# Substitutions in a minibinder against a SnoaL-like protein

The target is a SnoaL-like protein from Gammaproteobacteria. Its site is largely helical, with neighbouring loops and a short stretch of strand, and mixes hydrophobic side chains with polar and positively charged ones.

Target sequence: MDNHNRSTTTGQPDWLSKFVTTYQQLSTDNLTLLEDIYAESVEFQDPMHFVSGLSNLQSYFHNLYTNLKECRFEITDVIFNEREAAIYWVMNYRHPKLNNGKTVTVEGHSRLKGHDGRVHYHRDYLDLGAMLYEQIPVIGAFVKQVKRRASK

Starting binder, 90 residues in three helices: SDFLDFLLELADAAGAVSPANKLYFLNFLLSELEKIEAKFQFFYDGYKKEYDENKEKNTDDIKDVAAITKTAEKILQTVESWKQRVRAQM

Folding the sequences together gives this model.
Amino acid sequence: MDNHNRSTTTGQPDWLSKFVTTYQQLSTDNLTLLEDIYAESVEFQDPMHFVSGLSNLQSYFHNLYTNLKECRFEITDVIFNEREAAIYWVMNYRHPKLNNGKTVTVEGHSRLKGHDGRVHYHRDYLDLGAMLYEQIPVIGAFVKQVKRRASK
Amino acid sequence: SDFLDFLLELADAAGAVSPANKLYFLNFLLSELEKIEAKFQFFYDGYKKEYDENKEKNTDDIKDVAAITKTAEKILQTVESWKQRVRAQM
């Protein structure tokens, strides 16, 4: 009972286990690790981009990460079968122009499709609308005013 | 704002991969700003109507409504300013 391999017990396919391990190690300094987890023909999408091919994906991540500092992903849940997964994560990062240089936290999830030891499809989902909403000045004041009136 | 500046920098980075990605991202930003605008336009219209119908009463409750209305208006002005900045990059 006490000597239990969680990857083996859950039946995670090798492409997913490798992805999850590597993804949590990613930082601005080690993006060459993407070569270990993605197929040459990978298709990648996030709210900002459609990217085809590993070379383009490496360029995309390089350009994106030149503006980020101390980026870390923490995977909080994994739902999978042999060829697909949803991974849920929290990303912490810093940017000099955001939050006075302090850590920013973003929650999101990814849909992955994998086979032959590699991820072939990756789509990130995050709520950029909520992020924009939170940054509009005076929204906090609006919410407080409405709540205060409702409690009278 | 610093956040919008950051997002516009990301749009430029997307354009380095392909110009279509930059346009896709900027249109996505406009769409999200329009959703926020619609929400606060709905709030503003409701509170403005309530204020206009009751302003002669000059009660503390009606003063609260006026403050909420003014805050909603500020939000709408900010959103419009941000939409203009996004469009300027297109």

All structures and effects on binding here come from computation, not experiment. Each round modifies the parent, the best design so far, and is judged against it.

## Round 1: Ile75 to Trp

The Trp75 variant is predicted to bind much worse. In the parent, Ile75 on helix 3 sits against target Val138, Ile139 and Phe142. With Trp, the binder cannot be placed reliably, which suggests the indole is too bulky for this hydrophobic patch. The parent stays.

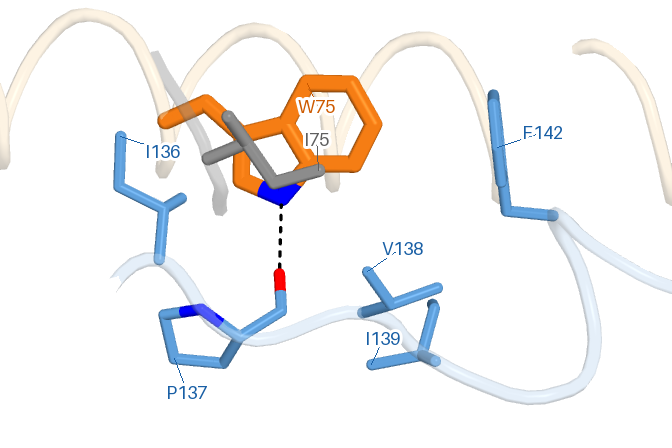
Ile75 to Trp near target Val138, Ile139 and Phe142, with the old side chain gray, the new one orange and target residues blue. Dashes in these pictures mark polar contacts in a single prediction; only those that persist from model to model count as bonds in the text.

## Round 2: Lys39 to Arg, Phe40 to Tyr, Ile68 to Met

Checked in silico, this trio looks like a wash. On helix 2, Arg39 reaches target Tyr133, and Tyr40 hydrogen-bonds to it while preserving the ring's packing. On helix 3, Met68 keeps target Gln145, Val146 and Arg149 but loses target Phe142. Gains and losses may cancel, and nothing is kept.

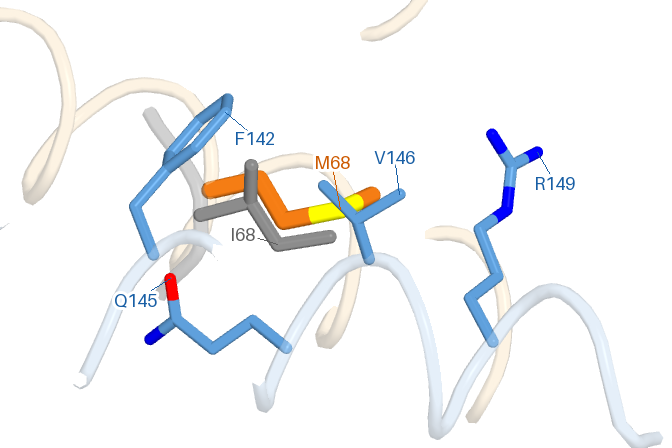
Ile68 to Met beside target Phe142, Gln145, Val146 and Arg149.

## Round 3: Phe43 to Leu, Asp64 to Glu, Thr71 to Ser

These substitutions push predicted binding essentially nowhere. Leu43 still meets target Phe142, and Glu64 preserves the salt bridge to target Lys152. Ser71 gives up target Val138 and Ala141 but still hydrogen-bonds to target Gln145. Each side chain keeps its broad chemical character, which may explain the tolerance. The parent stands.

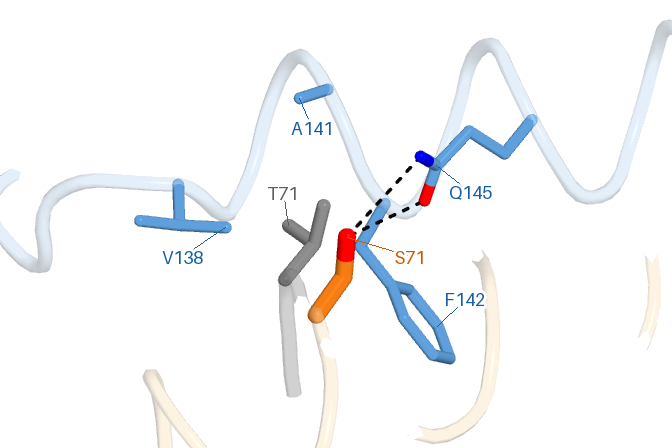
Thr71 to Ser with target Val138, Ala141, Phe142 and Gln145.

## Round 4: Lys39 to Glu, Phe43 to Tyr, Lys70 to Thr, Gln89 to Arg

Note on this set: modelled binding stays put. Glu39 gains a hydrogen bond to target Tyr133, and Tyr43 rests on target Phe142 as Phe does. Binder positions 70 and 89 make no lasting contact before or after. The added bond brings no evident net benefit, and the set is dropped.

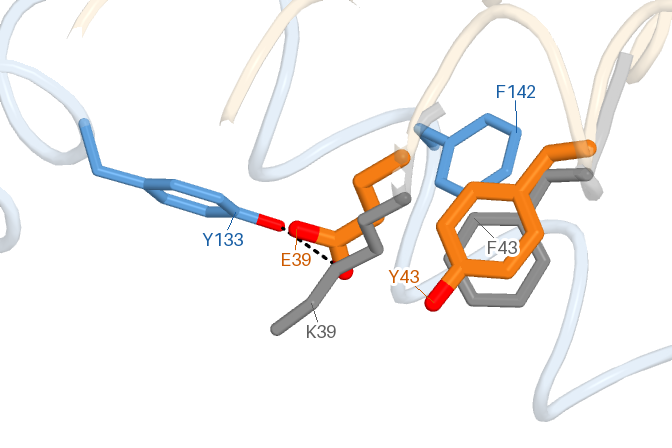
Phe43 to Tyr and Lys39 to Glu with target Tyr133 and Phe142.

## Round 5: Phe28 to Thr

What this substitution produces is tighter predicted binding. Phe28 on helix 2 lies against target Pro47 and Leu128, whereas the smaller Thr meets target Met48. Nearby, binder Phe25, Leu29 and Glu32 pick up target His49, Leu132 and Leu128 respectively, though binder Leu7 and Asn21 lose some packing. Removing the ring may let the helix settle more snugly. This variant becomes the parent.

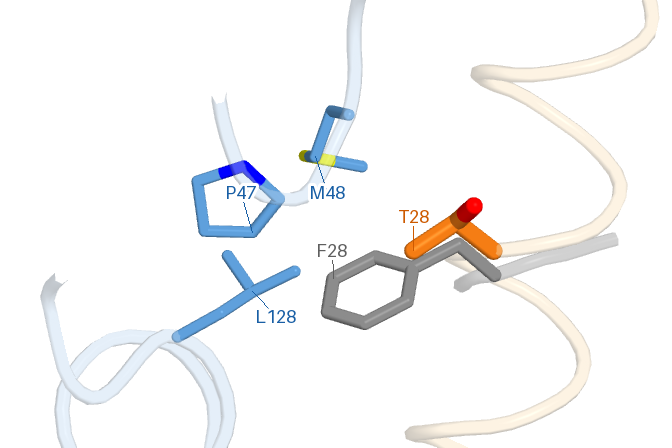
Phe28 to Thr among target Pro47, Met48 and Leu128.

## Round 6: Leu10 to Ala, Tyr24 to Phe, Thr28 to Phe

This variant is expected to bind worse. The restored Phe28 returns to target Pro47 and Leu128, and binder Glu32 loses the latter. Phe24 loses target Phe50, while neither Leu10 nor Ala10 engages the target steadily. Undoing round 5 is a plausible cause, though it is not isolated here. Thr28 stays in the unchanged parent.

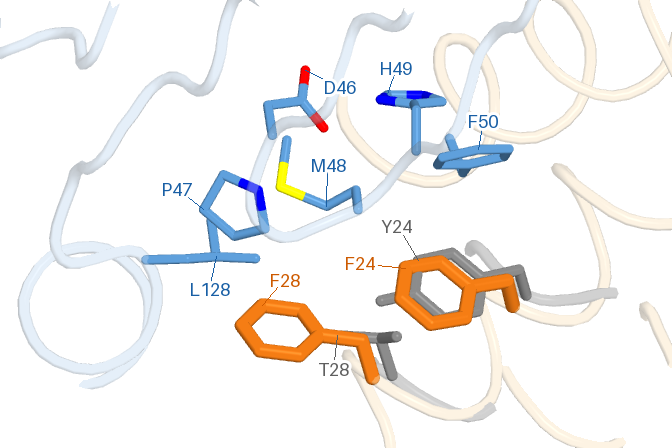
Tyr24 to Phe and Thr28 to Phe near target Pro47, Met48, His49, Phe50 and Leu128.

## Round 7: Asp5 to Pro, Leu33 to Ile, Glu50 to Lys, Ala72 to Met

In silico, this set looks like a large downgrade. Lys50 replaces a salt bridge to target Arg149 with two positive charges close together. Ile33 only grazes target Leu132, and although Met72 stays on target Phe142, binder Phe43 loses that ring. Pro5 may also disturb helix 1. Repulsion is one likely contributor among several, and the parent stays.

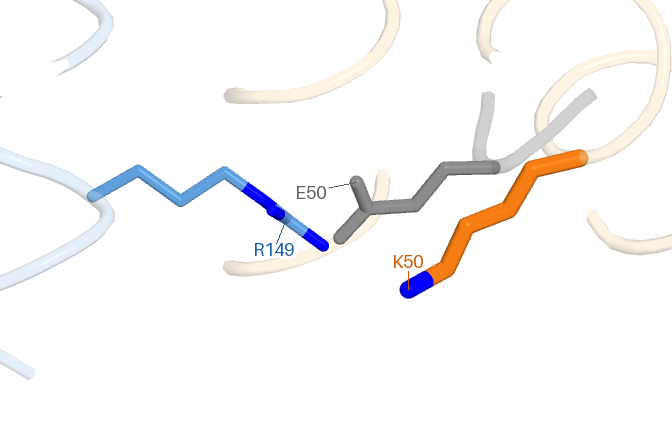
Glu50 to Lys beside target Arg149.

## Round 8: Phe25 to Ile, Asp64 to Glu, Val79 to Ile

Together these push predicted binding downward. Each keeps its target partners: Met48 and His49 for Ile25, Lys152 for Glu64, and Ile136 for Ile79. However, binder Thr28 and Leu29 lose target Met48 and Leu132, while helix 1 gains packing. Replacing the flat ring with a branched side chain may reseat helix 2. None carries forward.

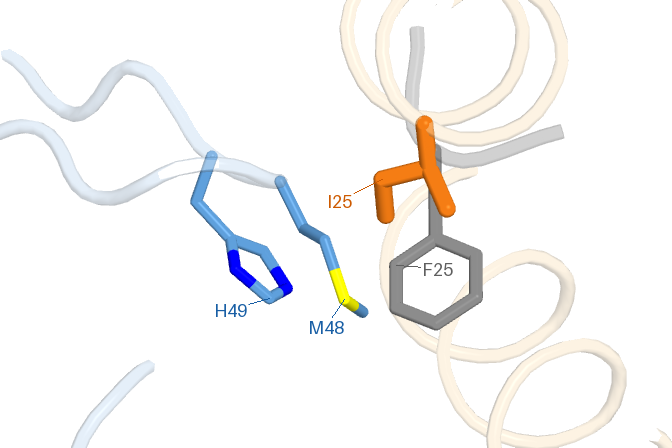
Phe25 to Ile with target Met48 and His49.

## Round 9: Tyr24 to Phe

Note on Phe24 alone: computed binding holds about level. The ring keeps target Met48 and Phe50 while losing target His49. The hydroxyl seems dispensable, which points toward the other substitutions for the decline in round 6. The parent retains Tyr24.

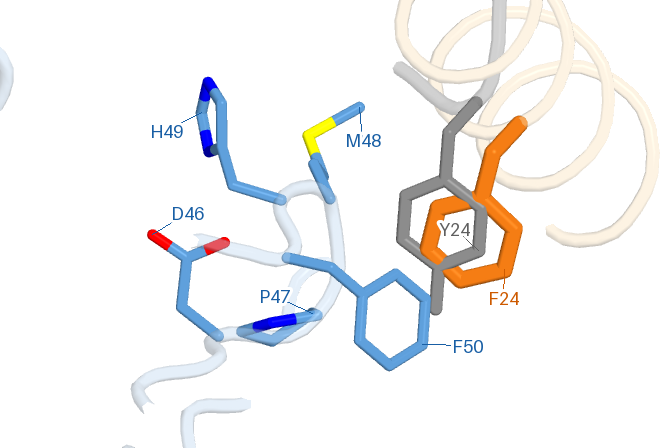
Tyr24 to Phe near target Met48, His49 and Phe50.

## Round 10: Val17 to Tyr, Thr28 to Ser, Ile68 to Thr, Thr71 to Val

This combination yields weaker modelled binding. Tyr17 keeps target Tyr60 but loses target Ser59, and Ser28 trades target Met48 for a hydrogen bond to the backbone of target Pro47. Thr68 hydrogen-bonds to target Gln145 but gives up target Val146 and Arg149, while Val71 loses its own bond to that glutamine. The new polar contacts may not repay the lost packing. The parent stands.

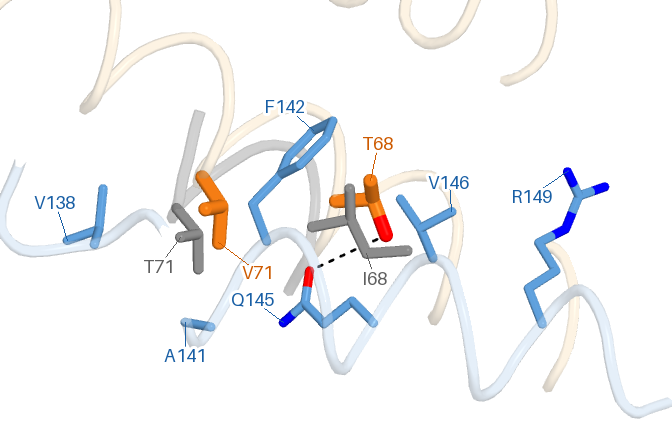
Ile68 to Thr and Thr71 to Val along target Val138, Phe142, Gln145, Val146 and Arg149.

## Round 11: Leu10 to Gln, Lys39 to Glu, Phe43 to Tyr

This variant is predicted to bind better. Gln10 brushes target Asn67, where Leu has no steady partner. Glu39 turns a glancing contact with target Tyr133 into packing and a hydrogen bond, and Tyr43 stays on target Phe142. Those two substitutions also appear in the neutral round 4, so the difference may lie in Gln10, the Thr28 background or that round's other changes. All three enter the parent.

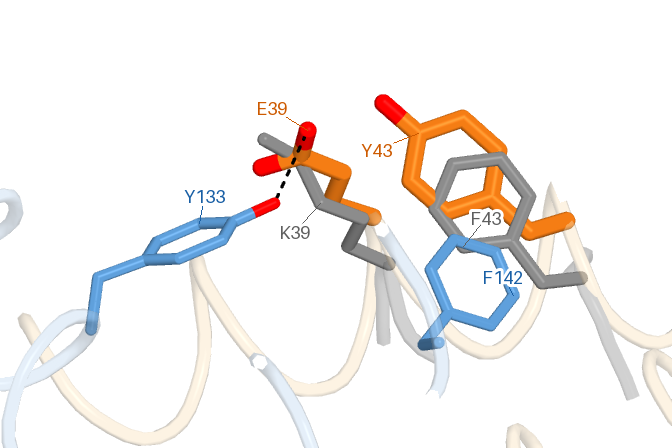
Phe43 to Tyr and Lys39 to Glu beside target Tyr133 and Phe142.

## Round 12: Asp2 to Ala, Ala13 to Gln, Val17 to Leu, Thr78 to Val

Checked computationally, these four look like an upgrade. On helix 1, Ala2 remains against target Lys97, the longer Gln13 hydrogen-bonds to target Asn67, and Leu17 skims the surface around target Val51 and Tyr60. On helix 3, Val78 sits more fully on target Pro137. Amide pairing and a better nonpolar match could both help, but neither is isolated. All four carry forward.

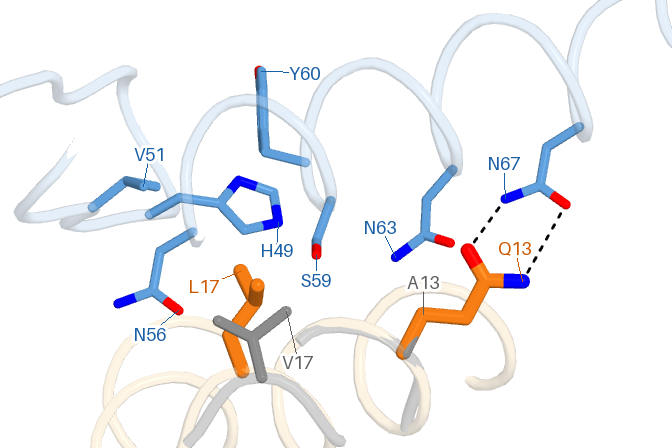
Val17 to Leu and Ala13 to Gln near target Val51, Tyr60, Asn63 and Asn67.

## Round 13: Phe25 to Met, Glu50 to Asn, Asp61 to Ser

These push predicted binding sharply downward. Neutral Asn50 and Ser61 forfeit both salt bridges to target Arg149. Met25 keeps target Met48 and His49, but other losses include binder Thr28's packing and binder Glu9's salt bridge to target Lys97. As in round 7, lost charge pairing at the arginine is a likely factor. The parent stays.

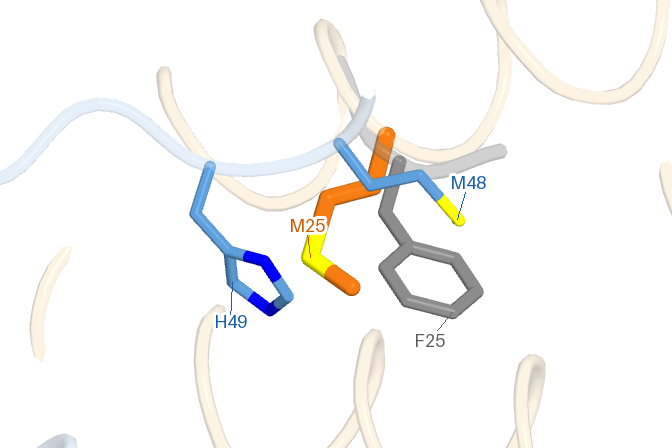
Phe25 to Met with target Met48 and His49.

## Round 14: Phe25 to Tyr

Note on Tyr25: expected binding is about the same. Either ring lies against target Met48 and His49, and binder Lys74 now meets target Val138. The hydroxyl appears to fit without adding much, so Phe25 remains.

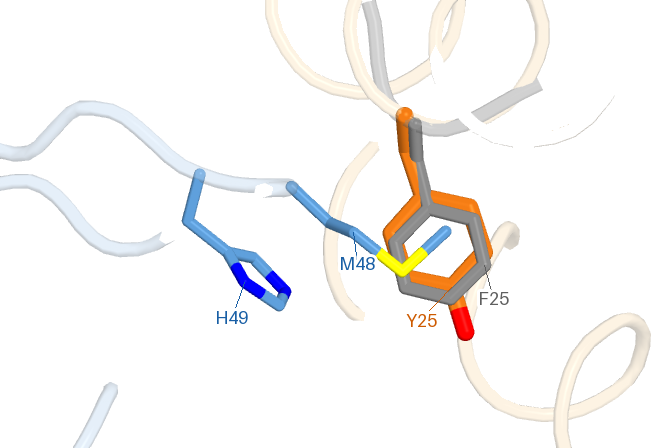
Phe25 to Tyr beside target Met48 and His49.

## Round 15: Phe3 to Tyr, Phe25 to Asp, Ile36 to Asn, Tyr43 to Glu

What this set produces is far weaker predicted binding. Tyr3 shifts from target Leu98 toward target Leu128 and Met131. Asn36 largely loses the hold Ile has on target Leu132, Tyr133 and Ile136. Asp25 hydrogen-bonds to target His49, but it and Glu43 put charges against nonpolar target Met48 and Phe142. Stripping water from such polar groups is probably costly. The set is dropped.

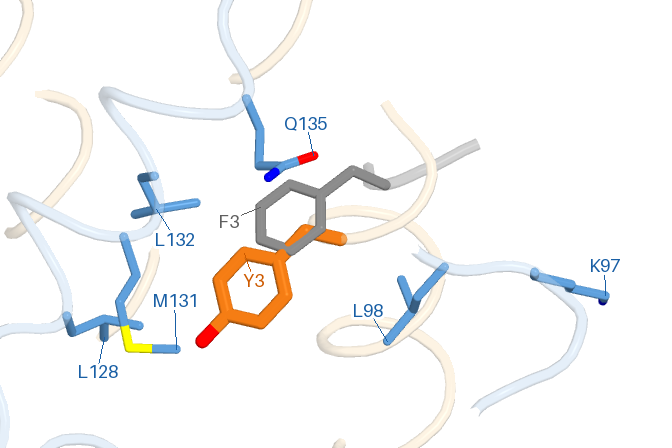
Phe3 to Tyr among target Leu98, Leu128, Met131, Leu132 and Gln135.

## The resulting design

The best design is the round 12 variant, predicted to bind far better than the start, with a confidently modelled interface. It carries Asp2 to Ala, Leu10 to Gln, Ala13 to Gln, Val17 to Leu, Phe28 to Thr, Lys39 to Glu, Phe43 to Tyr and Thr78 to Val.

Final sequence: SAFLDFLLEQADQAGALSPANKLYFLNTLLSELEKIEAEFQFYYDGYKKEYDENKEKNTDDIKDVAAITKTAEKILQVVESWKQRVRAQM

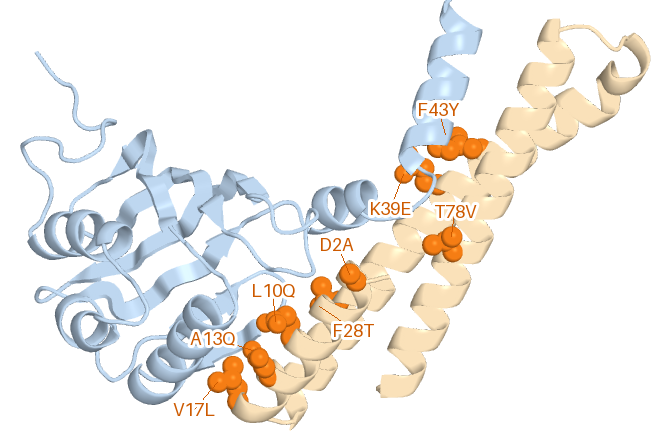
The final complex, with the target pale blue, the binder pale orange and side chains that differ from the start as orange spheres.

## What this target wants

The predictions favor a well-fitted hydrophobic face. Binder Ile36, Phe40, Ile68, Ile75 and Val78 cover the target from Leu132 to Val146, while binder Phe3 and Phe6 meet target Leu98. Near target Met48, they favor small Thr at binder position 28, the only gain traced to one substitution, and accept either Phe or Tyr at 24 and 25.

Around that face, they favor complementary polar groups: acids at binder 50 and 61 for target Arg149, and at 64 for target Lys152. In the final model, binder Gln10 and Gln13 hydrogen-bond to target Asn67, and binder Glu39 to target Tyr133, though their separate contributions are unknown.

The predictions disfavor Trp at binder 75 and Phe at 28. Combined substitutions also argue, less directly, against neutralizing or reversing the charges facing target Arg149, removing the ring at binder 25, or making binder 36 and 68 polar.